# Editing a minibinder against baseplate wedge protein

The target is baseplate wedge protein.

Target sequence: MDKGISSPFVRGAQGYFKVDVGADLIKSNIAQILGTIPGERVMLPEFGCKLRNLLFEPMDTATYYLAKTYIVDAIILWEKRIYLNDVELEKDEDKGIFLVSLSWIYNETGTEESSMFLVGNMGVKINE

Starting binder: QEELEYKKKRYKFLFEILREAIKYFEKEAKKGNSPEAEEILKELKIIYKKYKKQYEKLLKKLKQ

Predicted starting complex, target first:
């Protein structure tokens, strides 16, 4: 019995192989980036964002600048269909989560979009 | 070309963020009591250098 599967990873588990074009696909990909710590993906260990490594640090000026850098670095590396206009970052100390607000432009359409993500130790959630 | 303009814009915001962060951590490292700041500054400069090289290569390819 030969399996014949040659792909090292498949997007089928996510349910969208192709497009819901535009902003919804981009938001979903950004959520995956922010929710993955580099090294968690065996086949692609560089993928992700170090932001979650900062969840247990106090939210001081050092953490703020480092967190913003990690976010921008990860997005520019792993989501090439957009460019960022703005990154705002807050921390909900009671819940231990980052509130990440992004303003970005979808290259294909030139359309400006805003999205917010809740990033915690359990993962990431798009805040509608 | 407008697509080329978007490629350049991808780096603009990154460099703004990195310059501000590097500036802050250079100041902290000069205080001489934060080995964490020195390590973070090293990391930021590696990131900055990487993207500066990529951006310069992009500009060379887009030299029209």
């Amino acid at each position: 019995m030969d399996k014949g599967i040659s792909s090292p990873f498949v997007r089928g588990a996510q349910g969208y192989f192709k497009v819901d074009v535009g902003a919804d696909l981009i938001k979903s990909n950004i959520a995956q980036i922010l929710g993955t710590i580099p090294g968690e993906r065996v086949m692609l260990p560089e993928f992700g964002c170090k932001l979650r490594n900062l969840l247990f640090e106090p939210m001081d000026t050092a953490t703020y600048y480092l967190a913003k850098t990690y976010i921008v670095d990860a997005i520019i590396l792993w989501e090439k269909r957009i460019y960022l206009n703005d990154v705002e970052l807050e921390k909900d100390e009671d819940k231990g989560i980052f509130l990440v607000s992004l303003s970005w432009i979808y290259n294909e359409t030139g359309t400006e979009e805003s999205s917010m993500f809740l990033v915690g130790n359990m993962g990431v959630k798009i805040n509608e | 070309q407008e697509e080329l303009e978007y490629k350049k814009k991808r780096y603009k915001f990154l460099f703004e963020i990195l310059r501000e962060a590097i500036k802050y951590f250079e100041k902290e490292a000069k205080k001489g009591n934060s080995p964490e700041a020195e390590e973070i500054l090293k990391e930021l400069k590696i990131i900055y250098k990487k993207y500066k090289k990529q951006y310069e290569k992009l500009l060379k390819k887009l030299k029209q």

All structures and effects on binding are computed estimates that have not been tested experimentally.

## Round 1: R10→L + Y24→M + F25→A

Does R10→L + Y24→M + F25→A favour or disfavour binding to the target?

It is predicted to disfavour binding, so the starting design remains the parent, the best design so far. In the binder's first helix, leucine 10 cannot make arginine's hydrogen bonds to the target backbone at I76 and I82. M24 loses the target's A62, which A25 hardly reaches. Either the lost bonds or the lost aromatic surface could be responsible.

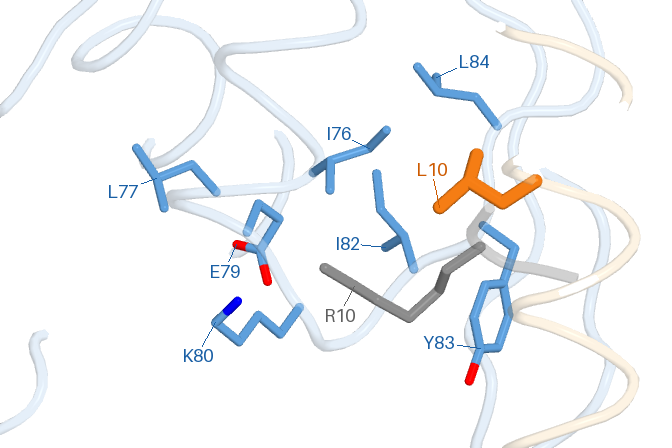
R10→L near target I76, I82 and Y83, with the old side chain gray, the new one orange and target residues blue. These views use one predicted model apiece and draw its polar contacts as dashes; the description keeps to bonds found in a majority of the models.

## Round 2: R10→N + F13→H

Is R10→N + F13→H positive, negative or null for affinity?

Strongly negative, by prediction, and the parent stays. The variant cannot be placed reliably on the target. In the parent, the binder's F13 rests against target V72 and strand residues L84 to V87. A smaller, more polar histidine may suit that partly hydrophobic patch poorly, although R10 changes too.

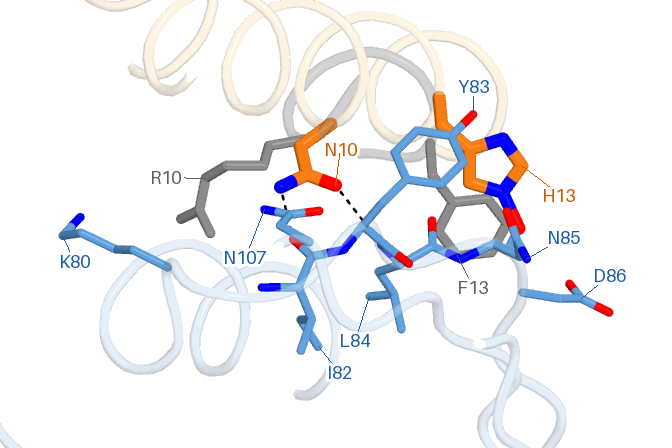
R10→N + F13→H beside target I82 through D86.

## Round 3: R10→D + F13→H + I47→L

Does the R10→D + F13→H + I47→L variant weaken or strengthen association with the target?

It is predicted to weaken it greatly and is discarded. Again there is no trustworthy bound structure to explain the result. The binder's I47, in its second helix, only grazes target T69 and D73 in the parent. Suspicion falls more on H13 and the removal of R10, both shared with round 2.

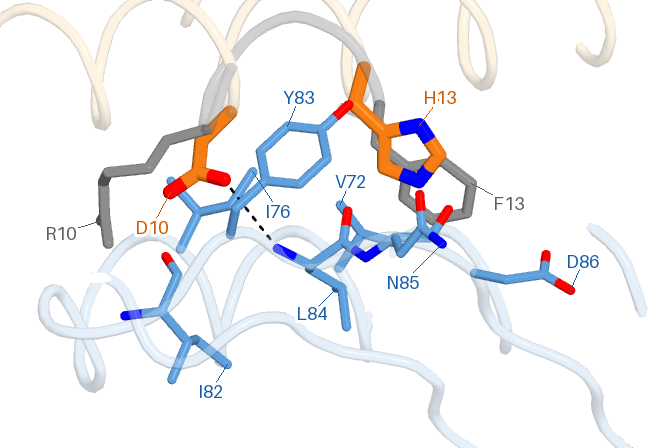
R10→D + F13→H near target V72, I76 and L84.

## Round 4: F13→L + L44→A

Does F13→L + L44→A weaken or strengthen binding?

Weakens, in the model, so the parent stands. The binder's L13 keeps target V72, L84 and D86 but gives up N85 and V87. In the second helix, alanine 44 is too short to reach target T69 as leucine does. The salt bridge from binder E43 to target K50 also disappears. Both edits remove nonpolar surface, and this round cannot separate their costs.

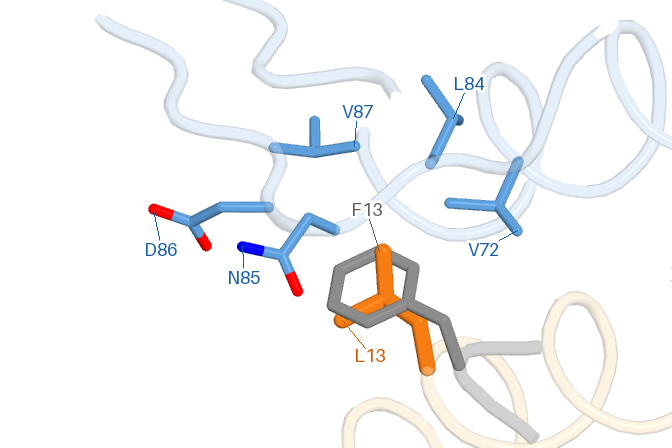
F13→L with target V72 and L84 through V87.

## Round 5: Y51→R

Is binding favoured or disfavoured by Y51→R?

It is strongly favoured in the prediction, and this variant becomes the parent. Tyrosine, in the binder's second helix, hydrogen-bonds to target D73 and leans on I76. Arginine instead forms a salt bridge with D73 and lies against L77. Binder L14 also gains target D73, while I17 and L18 gain T69. Pairing the acid with a long cation plausibly helps both helices settle.

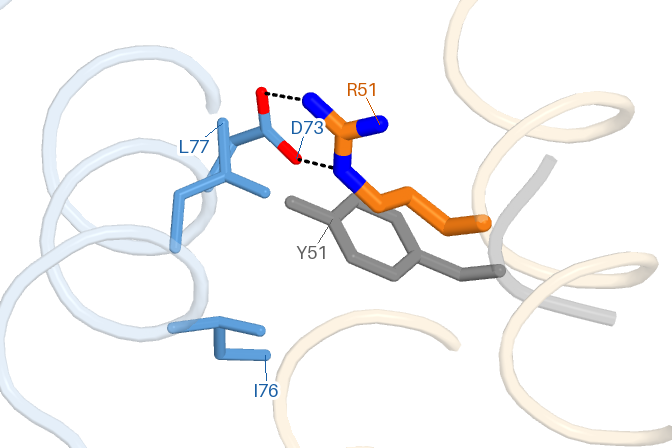
Y51→R with target D73, I76 and L77.

## Round 6: L44→V + R51→K

How does L44→V + R51→K rate for affinity: positive, negative or null?

Very negative, as computed, and neither edit is kept. The binder's K51 still pairs with target D73 but touches I76 in place of L77. V44 loses target T69, and the first-helix contacts gained in round 5 vanish. Preserving charge and hydrophobic character is apparently insufficient when side-chain shapes change.

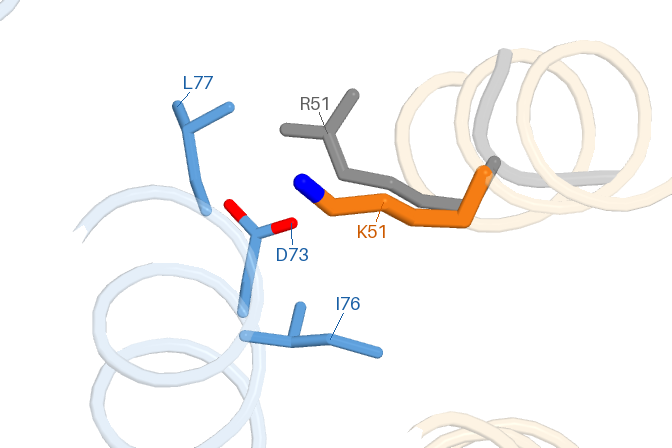
R51→K beside target D73, I76 and L77.

## Round 7: F13→L + E20→H

Does the F13→L + E20→H variant associate more weakly or more strongly with the target?

Neither, by prediction, so the parent is unchanged. The binder's L13 again loses target N85 and V87, while H20 rests on target Y65, which glutamate only brushes. Leucine seems tolerable at 13, pointing toward L44→A as the problem in round 4, unless H20 is masking a cost here.

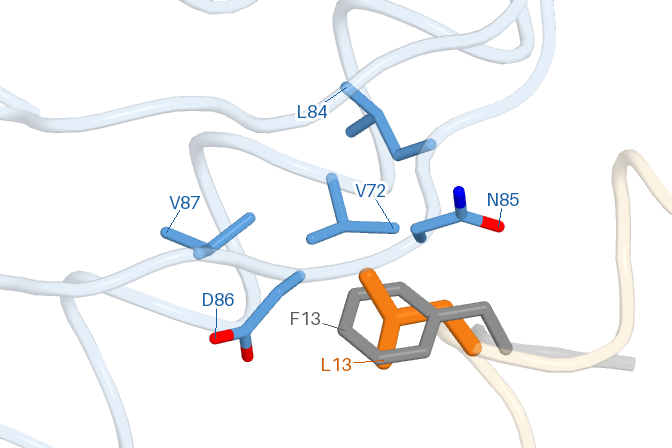
F13→L against target V72, L84 and D86.

## Round 8: R10→N + I17→V

Will R10→N + I17→V weaken or strengthen binding?

It is expected to strengthen it, and both edits carry forward. The binder's N10 trades arginine's hydrogen bond to the target's I76 backbone for bonds to the backbone of I82 and L84. A short amide can both donate and accept, which suits an exposed strand edge. V17 keeps isoleucine's contacts with target K68 and T69. N10 looks the likelier contributor, though it is not isolated, and its success here casts more suspicion on H13 in round 2.

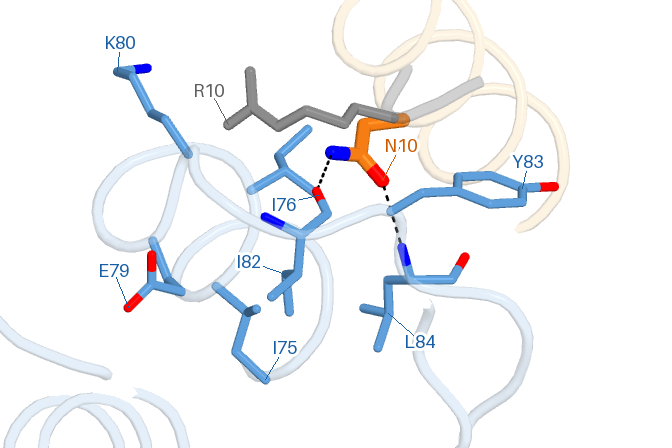
R10→N with target I76, I82, Y83 and L84.

## Round 9: Y6→T + K9→N + R51→Y

Does Y6→T + K9→N + R51→Y work for or against binding?

Heavily against it, in the model, and the parent stays. Early in the binder's first helix, T6 hydrogen-bonds to target N107 but loses Y83, which N9 still touches. Y51 reduces the salt bridge with target D73 to a hydrogen bond and lets go of L77. Reversing round 5 probably accounts for much of the loss.

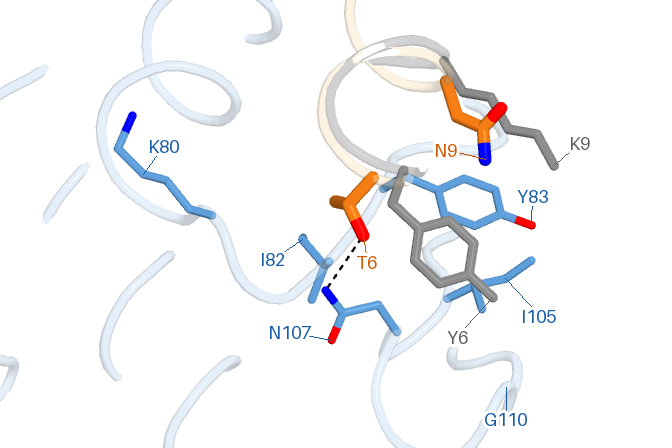
Y6→T + K9→N near target Y83 and N107.

## Round 10: E20→D

Is E20→D positive, negative or null for affinity?

Null, most likely, and it is not adopted. Both acids only skim target Y65, so shortening this binder side chain leaves the modelled interface essentially alone.

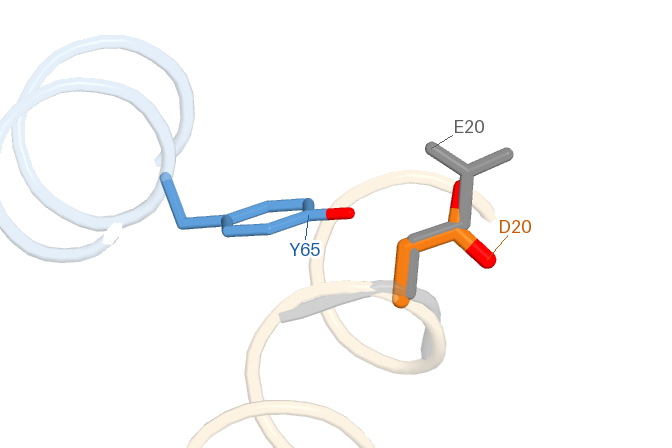
E20→D beside target Y65.

## Round 11: E3→R + E43→R + R51→Q

Does the E3→R + E43→R + R51→Q variant weaken or strengthen association with the target?

It is computed to weaken it sharply and is set aside. Reversing the charge at binder position 43 removes a salt bridge with target K50 and a hydrogen bond to Y70. Neutral Q51 offers target D73 only a hydrogen bond, and R3 scarcely reaches target E108. Losing both of the second helix's charge pairs is the likely cause.

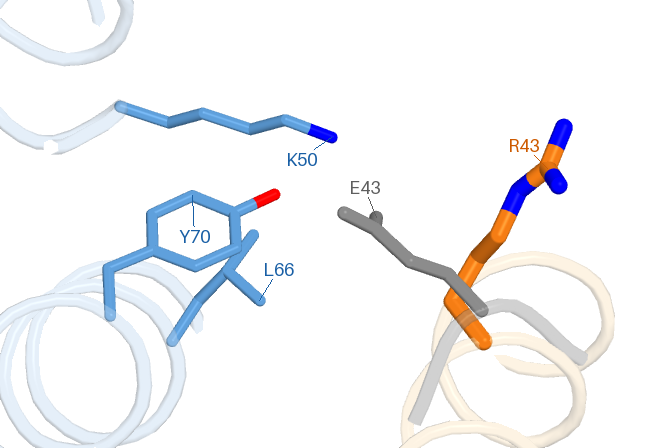
E43→R near target K50, L66 and Y70.

## Round 12: Y6→W + N10→S + I47→P

Does Y6→W + N10→S + I47→P weaken or strengthen binding?

Weakens it considerably, by prediction, so the parent remains. The binder's W6 adds contact with target I105, but S10 loses Y83 and the I82 backbone bond, keeping the bond to L84. P47 stays marginal to the interface. Proline lacks the backbone hydrogen that a helix needs, so it may impose a cost the contacts do not show.

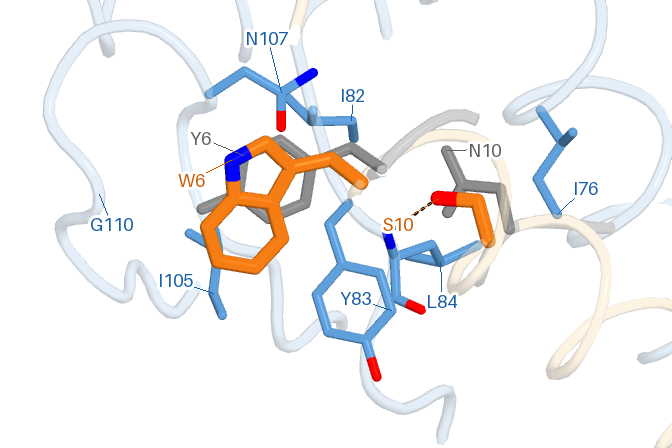
Y6→W + N10→S with target I82, Y83, L84 and I105.

## Round 13: E3→F + N10→D + Y11→M

Does E3→F + N10→D + Y11→M favour or disfavour binding?

It disfavours modelled binding and is dropped. The binder's D10 resembles asparagine in shape, but its carboxylate cannot donate a hydrogen bond. It keeps the bond to the target's L84 backbone and loses the one to I82, a plausible source of the decline. F3 and M11 only brush target K80 and I76, respectively.

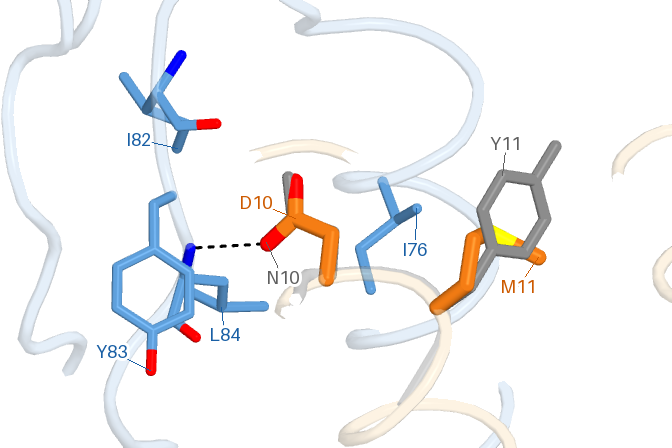
N10→D + Y11→M near target I76, I82 and L84.

## Round 14: E20→D + E39→Q

How does E20→D + E39→Q rate for affinity: positive, negative or null?

Null, as predicted, and the parent is retained. The binder's D20 remains at the fringe of target Y65. Position 39, in the second helix, makes no lasting target contact with either side chain, so its charge appears to matter little.

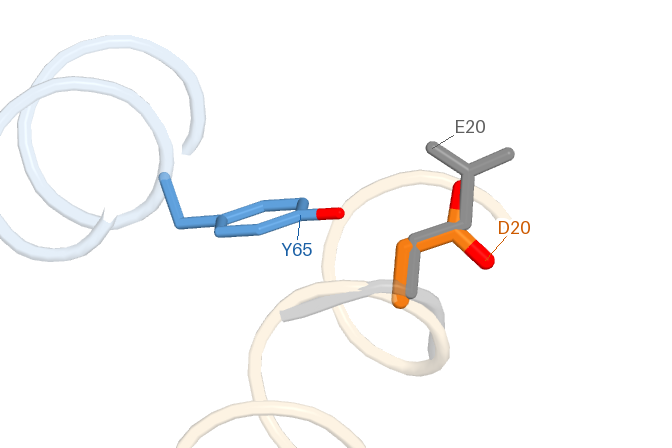
E20→D next to target Y65.

## Round 15: E2→R + K7→Q + K9→M

Does the E2→R + K7→Q + K9→M variant associate more weakly or more strongly with the target?

More strongly, in the model, and it becomes the parent. The binder's R2 hydrogen-bonds to the target backbone at loop residues N107 and E108, where glutamate makes no regular contact. Q7 settles against target K80, perhaps because a like charge is gone. M9 gives target Y83 a nonpolar neighbour in place of lysine, and binder Y11 now rests on target I76. Any of the edits could contribute.

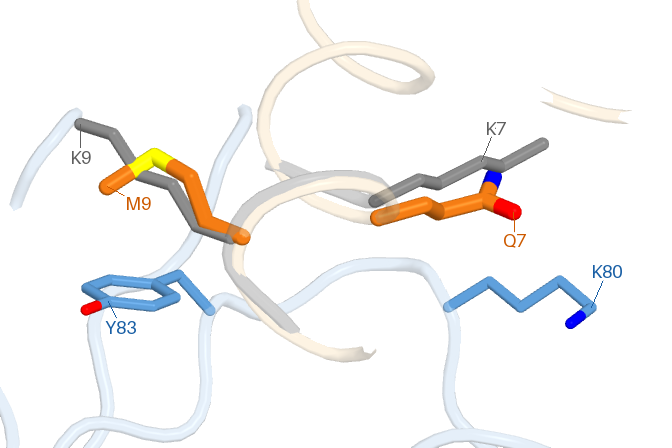
K7→Q + K9→M with target K80 and Y83.

## Round 16: N10→L + F25→Y

Will N10→L + F25→Y weaken or strengthen binding?

It is expected to weaken it, and neither edit is kept. The binder's L10 touches target I76, Y83 and L84 but forfeits both backbone hydrogen bonds. Y25 adds target L66, while binder L44 shifts from T69 to L66. As in round 1, nonpolar contact at position 10 seems a poor replacement for hydrogen bonding.

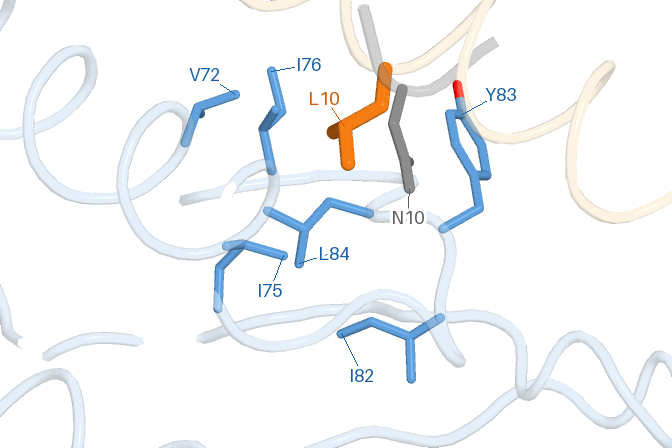
N10→L among target I76, I82, Y83 and L84.

## Round 17: E20→R + L44→V + R51→K

Is binding favoured or disfavoured by E20→R + L44→V + R51→K?

It is disfavoured in the prediction, so the parent holds. The binder's R20 hardly meets target Y65. K51 keeps the salt bridge to target D73 but loses L77, and both V44 and L18 are out of contact with target T69. This echoes round 6, again without separating valine's effect from lysine's.

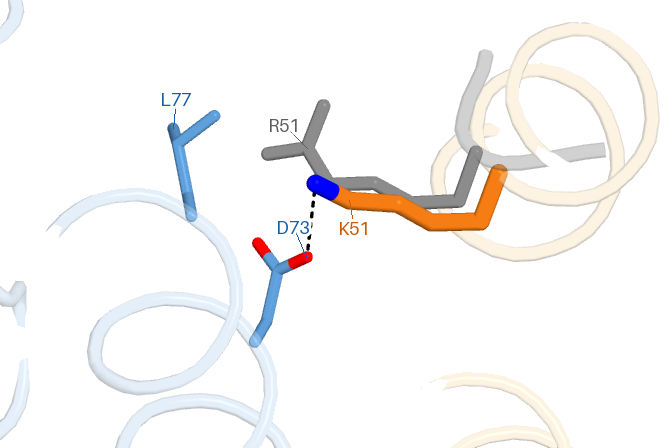
R51→K with target D73 and L77.

## Round 18: N10→A + F13→L + L44→V

Is N10→A + F13→L + L44→V positive, negative or null for affinity?

Negative, most likely, and the parent stays. All three binder side chains shrink: A10 loses its hydrogen bonds to the target strand, L13 loses target V87, and V44 loses target T69. Since L13 is tolerated in round 7, the other two edits are the stronger suspects.

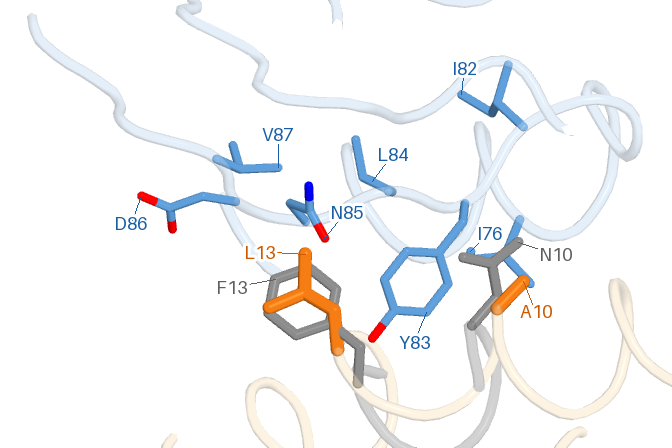
N10→A + F13→L along target I82 through V87.

## What the target wants from a binder

The best design comes from round 15 and is predicted to bind far better than the start. It carries E2→R + K7→Q + K9→M + R10→N + I17→V + Y51→R.

Final binder: QRELEYQKMNYKFLFEVLREAIKYFEKEAKKGNSPEAEEILKELKIIYKKRKKQYEKLLKKLKQ

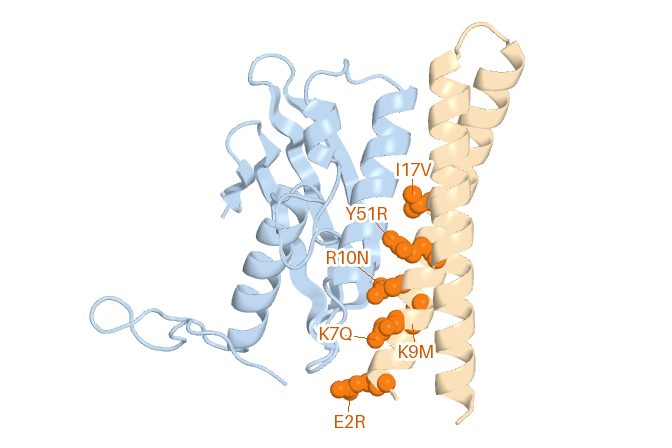
The whole final complex, with the target pale blue, the binder pale orange and side chains that differ from the start as orange spheres.

The predictions favour arginine at binder position 51, pairing with target D73 and lying against L77. This is the only improvement traced to a single edit. At position 10 they favour asparagine, which bonds to the target backbone at both I82 and L84.

Between these anchors, the favoured design sets binder F13 against target V72 and the neighbouring strand, with L14, V17, L18 and L44 covering the target helix around T69 and V72. Binder Y24 and F25 cover target A62, and E43 complements target K50 and Y70. Near the binder's N-terminus, R2, Q7 and M9 are favoured as a group, and Y6 meets target Y83 and N107. Binder positions 20 and 39 appear tolerant.

Judging from combined edits, the predictions argue against histidine at 13, replacing N10 or R51, shortening L44, reversing the charge at 43 and putting proline in the second helix.